Side-chain replacements in a minibinder against a Helicobacter BspA family protein

The target is a BspA family leucine-rich repeat surface protein from Helicobacter sp. MIT 14-3879, possibly a single domain of it.

Target sequence: MLNGKEIESVNLGEIDTSKITDMSELFADSERECFNGIETWDTSSVENMRRMFAGASCFNQPLDKWNVSNVRDMQGMFYGTESFNQPLDSWDTGKVVTMMGMFAGAKSFNQNLDSWDISNVRYMNDIFKDSPLQDNPPKWWKK

Starting sequence of the 64-residue binder: ELMSPEEAERAFKKVLRDILQKPHLSDEEKEEFLEKLKEIMGQEELSEELIEAIQALIEFVRSQ

All structures and binding effects described here are computed, and none is measured.

The first mutant changes leucine 16 to isoleucine and leucine 20 to tyrosine, both in the binder's first helix, and it underperforms the starting design in silico by a wide margin. Ile16 rests on the target's Leu26, as leucine does. Tyr20 gives up Leu26, keeps Phe27 and extends to the target's Leu12, Ser30, Arg32, Cys34 and Phe35, with hydrogen bonds to Ser30 and the Arg32 backbone. The broader contact brings no net benefit, although this pair alone cannot show which replacement is responsible.

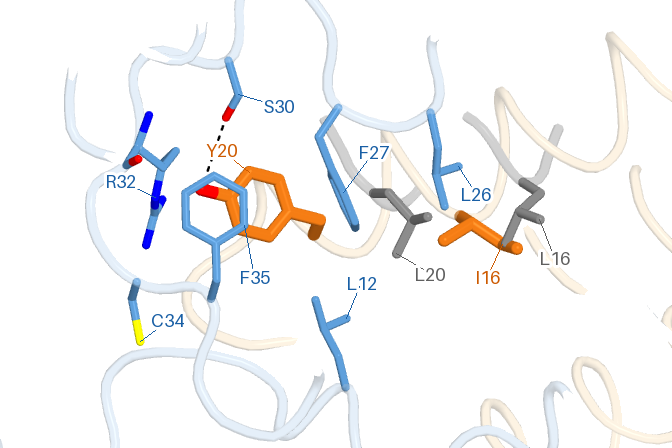
Leucine 16 to isoleucine and leucine 20 to tyrosine near the target's Leu26, Phe27, Ser30 and Arg32, with old side chains in gray, new ones in orange and target residues in blue. In every panel, a dashed line is a polar contact in that particular model; only those that persist from model to model count as bonds in the text.

Changing arginine 17 to leucine, in the same helix, is predicted to diminish binding. The arginine forms a salt bridge with the target's Glu25 and lies against Leu26, whereas leucine only grazes them. This site probably suits a long side chain that offers both a nonpolar stem and a charged tip.

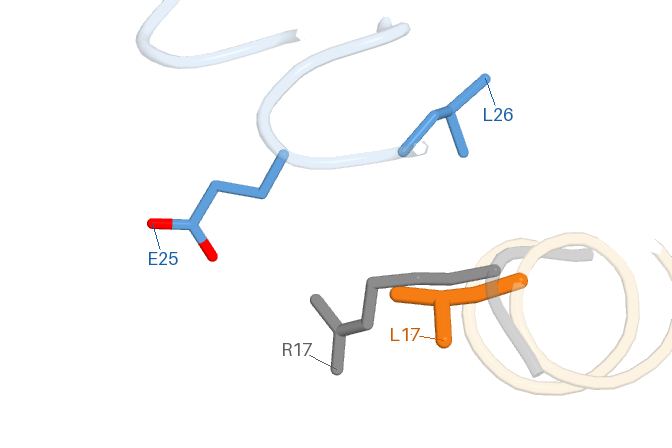
Arginine 17 to leucine, with the target's Glu25 and Leu26.

The next mutant combines lysine 13 to glutamate in the first helix with phenylalanine 60 to tryptophan in the third, and predicted binding falls sharply. Lys13 pairs with the target's Asp22 and hydrogen bonds to Ser24, while Glu13 meets Ile20 and the Thr21 backbone instead. Trp60 keeps the target's Val10 but exchanges Glu14 and Ile15 for Leu12. The binder shifts on the target, and its Glu52 loses a salt bridge to the target's Lys19. Either replacement could drive this rearrangement.

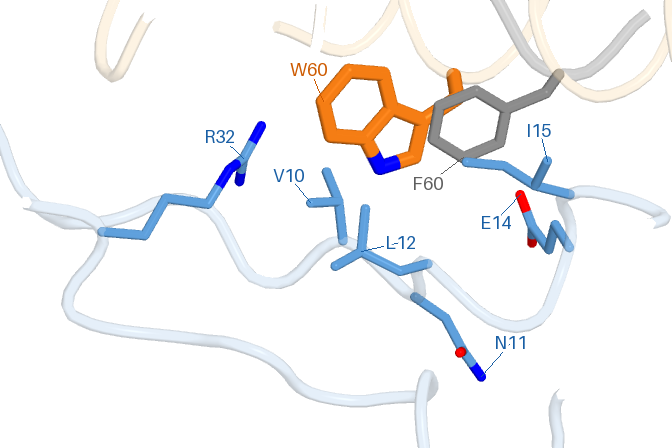
Phenylalanine 60 to tryptophan, with the target's Val10, Leu12, Glu14 and Ile15.

With leucine 16 changed to histidine, the binder greatly underperforms in silico. Histidine still lies against the target's Leu26, but a polar ring is probably a poor substitute for leucine on this nonpolar surface. The binder's Lys13 also loses its hydrogen bond to the backbone of the target's Ser24, and new contacts from the binder's Arg17 and Leu20 do not compensate.

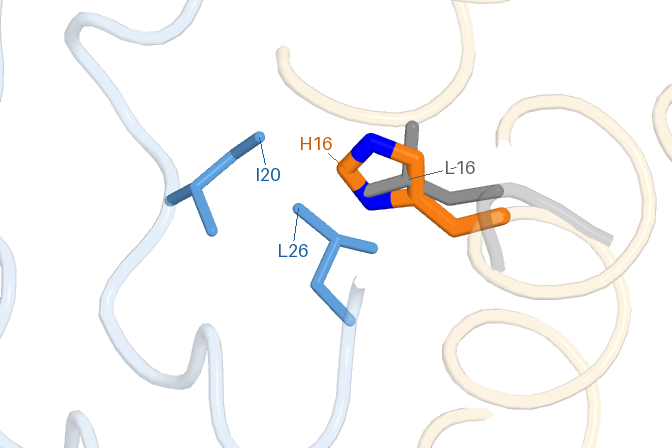
Leucine 16 to histidine, with the target's Ile20 and Leu26.

Leucine 16 to isoleucine, now made alone, is predicted to diminish binding severely. Contact with the target's Leu26 persists, and the binder's Lys13 again loses its bond to the Ser24 backbone. Isoleucine is as nonpolar as leucine but branches closer to the main chain, so shape appears to matter here. This replacement could account for the first mutant's result, which leaves the effect of Tyr20 unresolved.

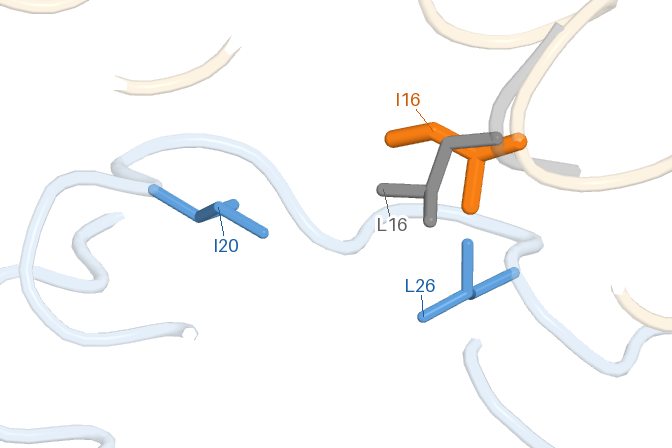
Leucine 16 to isoleucine, with the target's Ile20 and Leu26.

A mutant with glutamine 21 changed to asparagine, at the end of the first helix, outperforms the starting design in silico. Glutamine hydrogen bonds to the backbone of the target's Leu26 and Ala28. Asparagine keeps the Leu26 bond, trades the other for a bond to Ser30 and settles against Phe27. The binder's Leu20 also gains the target's Leu12 and Trp41, suggesting that the shorter amide lets the helix seat more closely. This mutant becomes the best design so far, and Asn21 is carried forward.

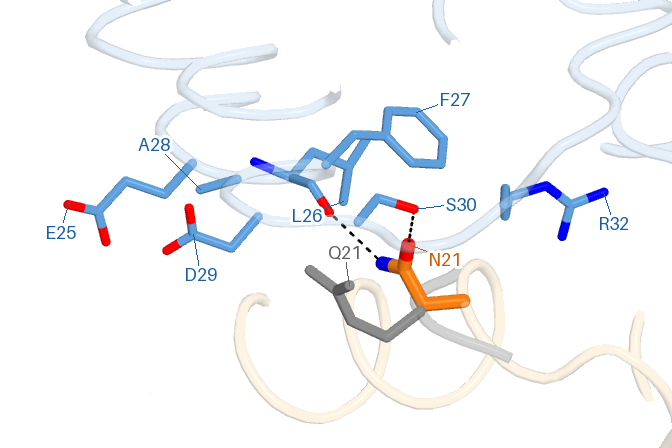
Glutamine 21 to asparagine, with the target's Leu26, Phe27, Ala28 and Ser30.

On this background, lysine 13 to glutamate by itself causes a large drop in predicted binding. The hydrogen bond to the target's Ser24 disappears, and a negative charge now sits beside the target's Asp22. Farther along the helix, Leu20 and Asn21 lose the target's Leu12 and Phe27, respectively. Repulsion between the acidic side chains is the likely cause.

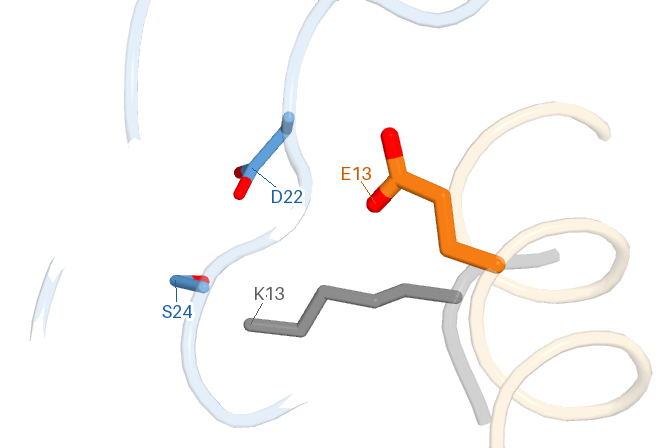
Lysine 13 to glutamate, with the target's Asp22 and Ser24.

Isoleucine 19 to valine in the first helix, together with leucine 57 to lysine in the third, underperforms the best design so far very strongly in silico. The original residues only brush the target, Ile19 at Val10 and Leu57 at Ile15, yet the mutant has no reliably predicted binding arrangement. A smaller side chain or a new charge might disturb packing between the binder's own helices, but the contacts do not settle this.

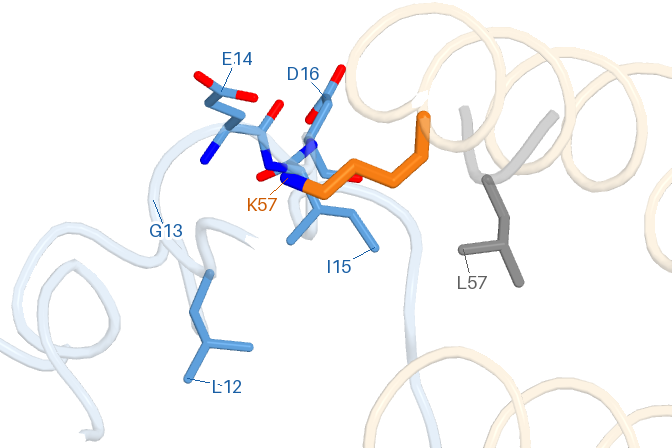
Leucine 57 to lysine, superimposed on the earlier design's pose, near the target's Glu14, Ile15 and Asp16.

Pairing leucine 20 to glutamine with phenylalanine 60 to threonine is also predicted to diminish binding greatly. In the best design so far, Leu20 nestles among the target's Leu12, Leu26, Phe27 and Trp41, and Phe60 covers Val10, Asn11, Glu14 and Ile15. With polar residues at both positions, the binder cannot be placed on the target with confidence. Loss of nonpolar burial is a plausible reason, though the share of each replacement is unknown.

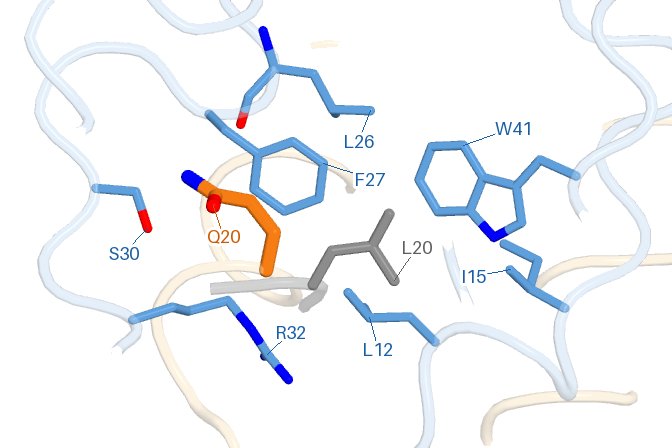
Leucine 20 to glutamine, overlaid on the earlier design's pose, with the target's Leu12, Leu26, Phe27 and Trp41.

Alanine 53 to aspartate in the third helix and glutamine 64 to glutamate at the C-terminus yield a mutant that underperforms markedly in silico. Asp53 stays against the target's Lys19 and adds Ile20, but forms no salt bridge. Glu64 loses the hydrogen bond that glutamine makes to the target's Glu14, as expected when an amide donor becomes a carboxylate. The binder's Pro23 also loses backbone bonds to the target's Ser9 and Val10. Either new charge may be unfavorable.

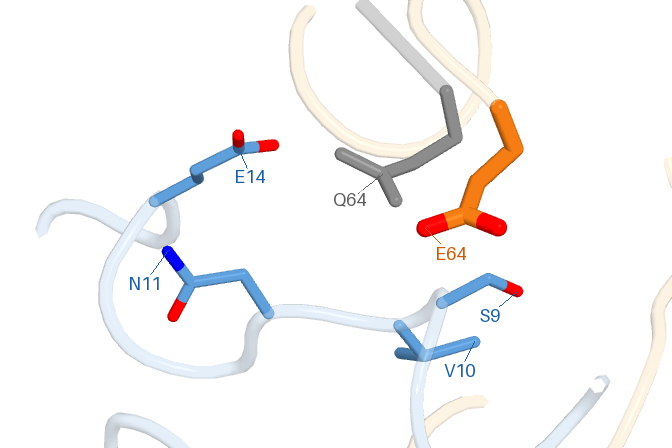
Glutamine 64 to glutamate, with the target's Val10 and Glu14.

When leucine 16 is changed to tryptophan, predicted binding declines steeply. The indole keeps leucine's contacts with the target's Ile20 and Leu26 and also reaches Ile15, while the binder's Leu25 comes away from the target's Val10. The large ring may fit this site poorly even though it touches more of the target.

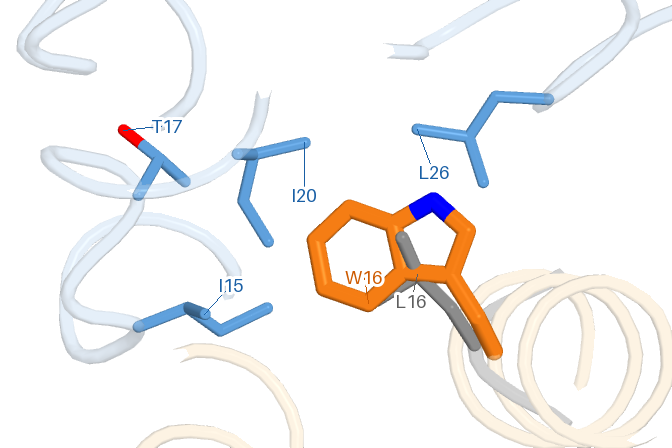
Leucine 16 to tryptophan, with the target's Ile15, Ile20 and Leu26.

Another mutant carries arginine 17 to tyrosine and, in the loop after the first helix, proline 23 to arginine. It falls far short of the best design so far in silico. Tyr17 remains on the target's Leu26 but bonds to the backbone of Ala28 in place of Glu25. Arg23 retains proline's backbone bond to the target's Val10 and loses Glu8 and Ser9. Removing the charge at position 17 or loosening the loop could each contribute.

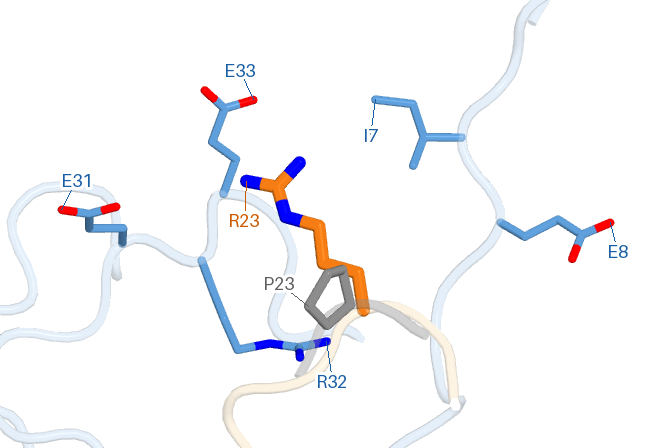
Proline 23 to arginine, with the target's Glu8, Glu31, Arg32 and Glu33.

Histidine 24 to asparagine, in the same loop, leaves predicted binding essentially unchanged. Asparagine preserves the hydrogen bond to the target's Ser9 and adds bonds to the backbone of Ile7 and Ser9. These may be worth little because they merely replace bonds to water. His24 is retained.

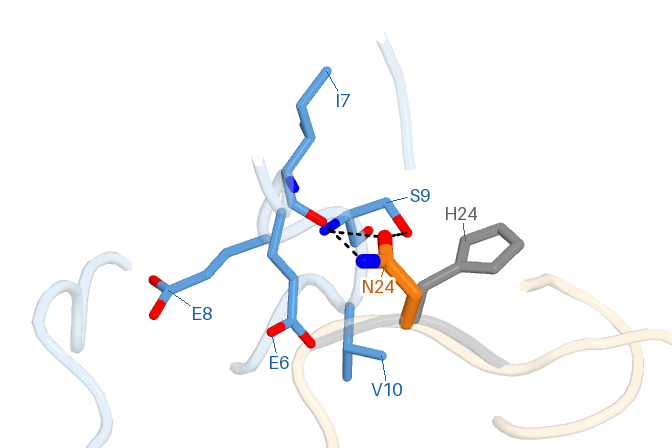
Histidine 24 to asparagine, with the target's Ile7 and Ser9.

Changing phenylalanine 60 to lysine is predicted to diminish binding substantially. Lysine forms a salt bridge with the target's Glu14 but abandons Val10, Asn11 and Ile15, and the binder's Pro23 and Leu25 lose Val10 as well. An exposed ion pair apparently cannot make up for an aromatic ring covering this partly nonpolar patch.

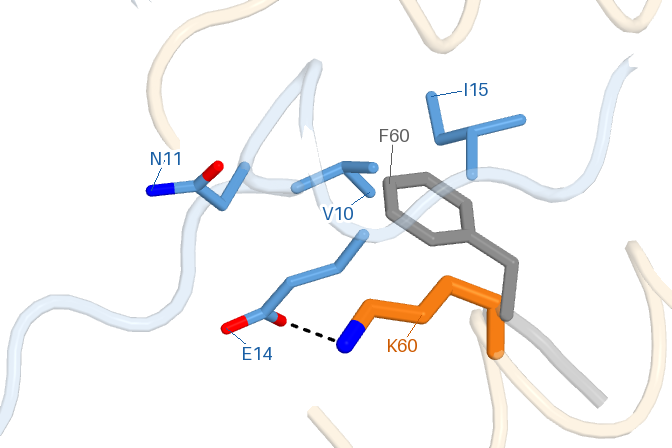
Phenylalanine 60 to lysine, with the target's Val10, Asn11, Glu14 and Ile15.

Together, arginine 10 to glutamate in the first helix and glutamate 49 to glutamine in the third are predicted to boost binding. Glu49 makes only glancing contact with the target's Lys19, whereas the neutral Gln49 lies against both Lys19 and Thr21. Arg10 has no consistent partner on the target, and Glu10 comes near the like-charged Asp22, which does not explain a gain. Closer packing at position 49 may help, but neither replacement is tested alone. Both are kept in the new best design so far.

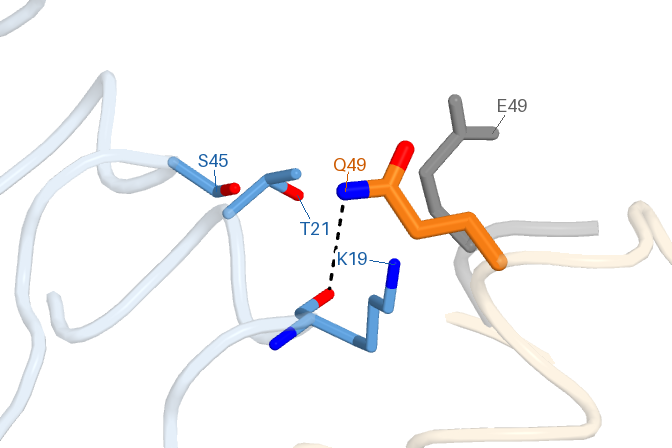
Glutamate 49 to glutamine, with the target's Lys19, Thr21 and Ser45.

The mutant with leucine 16 changed to phenylalanine underperforms in silico. The ring touches the same target residues as leucine, Ile20 and Leu26, so the contacts alone do not explain the loss. Alongside the isoleucine, histidine and tryptophan results, it suggests a site suited to leucine's particular shape.

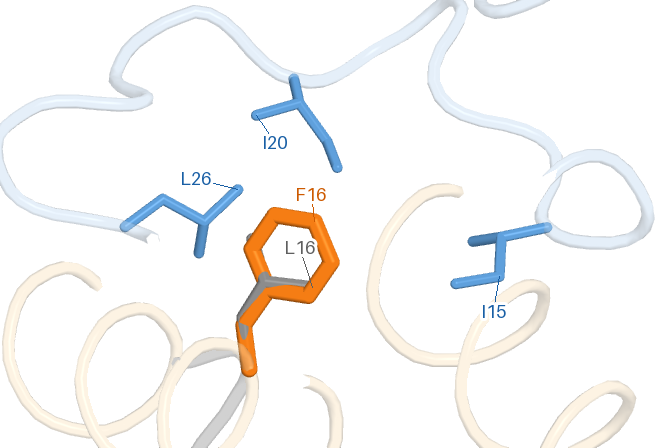
Leucine 16 to phenylalanine, with the target's Ile15, Ile20 and Leu26.

Serine 63 to alanine, late in the third helix, is about neutral in silico. Serine skims the target's Glu14, and alanine makes no lasting contact, so the hydroxyl seems to contribute little. Ser63 stays.

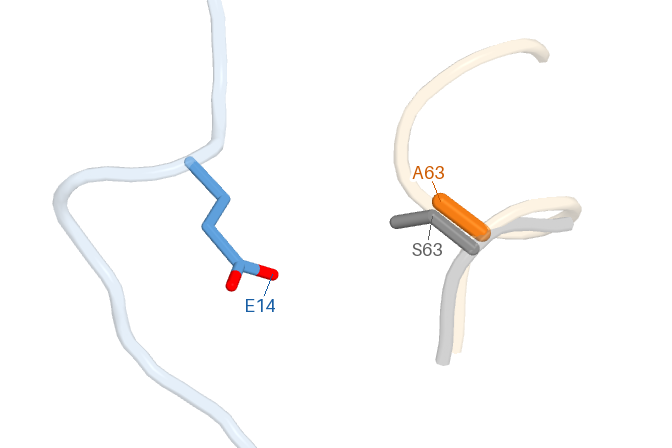
Serine 63 to alanine, with the target's Glu14.

With methionine 41 to lysine in the second helix and leucine 57 to alanine in the third, the binder outperforms the best design so far in silico. Neither residue at position 41 engages the target consistently, and Ala57, like leucine, only grazes the target's Ile15. Elsewhere, the binder's Glu9 gains a hydrogen bond to the target's Thr21, and Ala53 takes up contact with the target's Ile20 as Leu16 leaves it. The benefit is probably indirect, perhaps from a small adjustment of the helices, and cannot be assigned to either replacement. Both are carried forward.

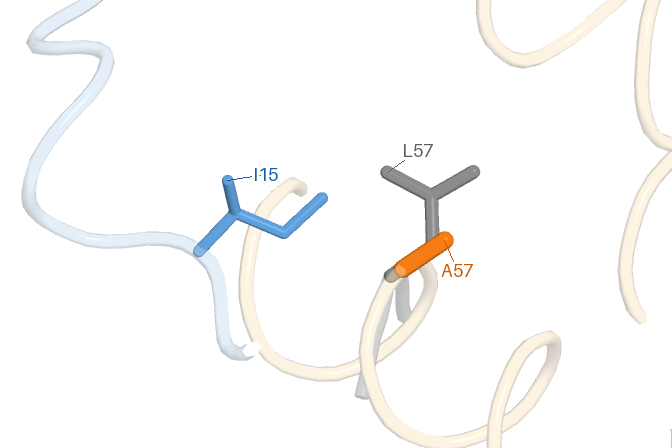
Leucine 57 to alanine, with the target's Ile15.

Aspartate 27 to glutamate, in the second helix, has no appreciable effect on predicted binding. The charge is conserved and neither side chain holds a contact with the target. Asp27 is retained.

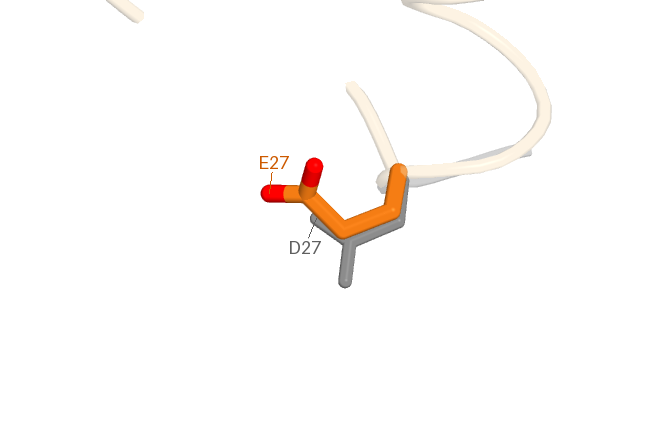
Aspartate 27 to glutamate, with no target residue close enough to be drawn.

The best design overall carries arginine 10 to glutamate, glutamine 21 to asparagine, methionine 41 to lysine, glutamate 49 to glutamine and leucine 57 to alanine. It far outperforms the starting design in silico, and its interface is predicted with confidence.

Final sequence: ELMSPEEAEEAFKKVLRDILNKPHLSDEEKEEFLEKLKEIKGQEELSEQLIEAIQAAIEFVRSQ

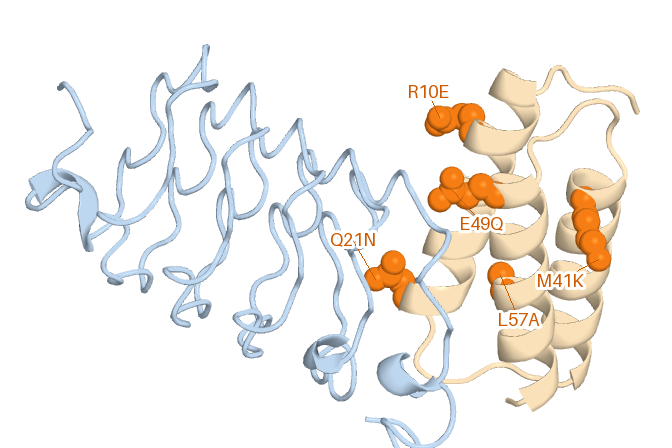
The final complex, with the target in pale blue, the binder in pale orange and side chains that differ from the start as orange spheres.

The predictions favor a binder that engages this target through its first and third helices. In the first, they favor leucine at position 16 against the target's Leu26, and a short amide at 21 that bonds to Ser30 and the Leu26 backbone. Lysine suits position 13, beside the target's Asp22 and Ser24, and arginine suits 17, beside Glu25 and Leu26. Leu20 fills the nonpolar site formed by the target's Leu12, Leu26, Phe27 and Trp41, although it is never varied alone.

In the third helix, the predictions favor phenylalanine at 60 over the target's Val10, Glu14 and Ile15. The best design also surrounds the target's Lys19 with Gln49, Glu52 and Ala53, has a small residue at 57 and bonds Gln64 to Glu14, but these choices are not tested individually. Positions 24, 27 and 63 tolerate the modest replacements tried. The predictions argue against an acidic residue at 13, isoleucine or a ring at 16, leucine at 17, and trading the nonpolar cover of Phe60 for a salt bridge.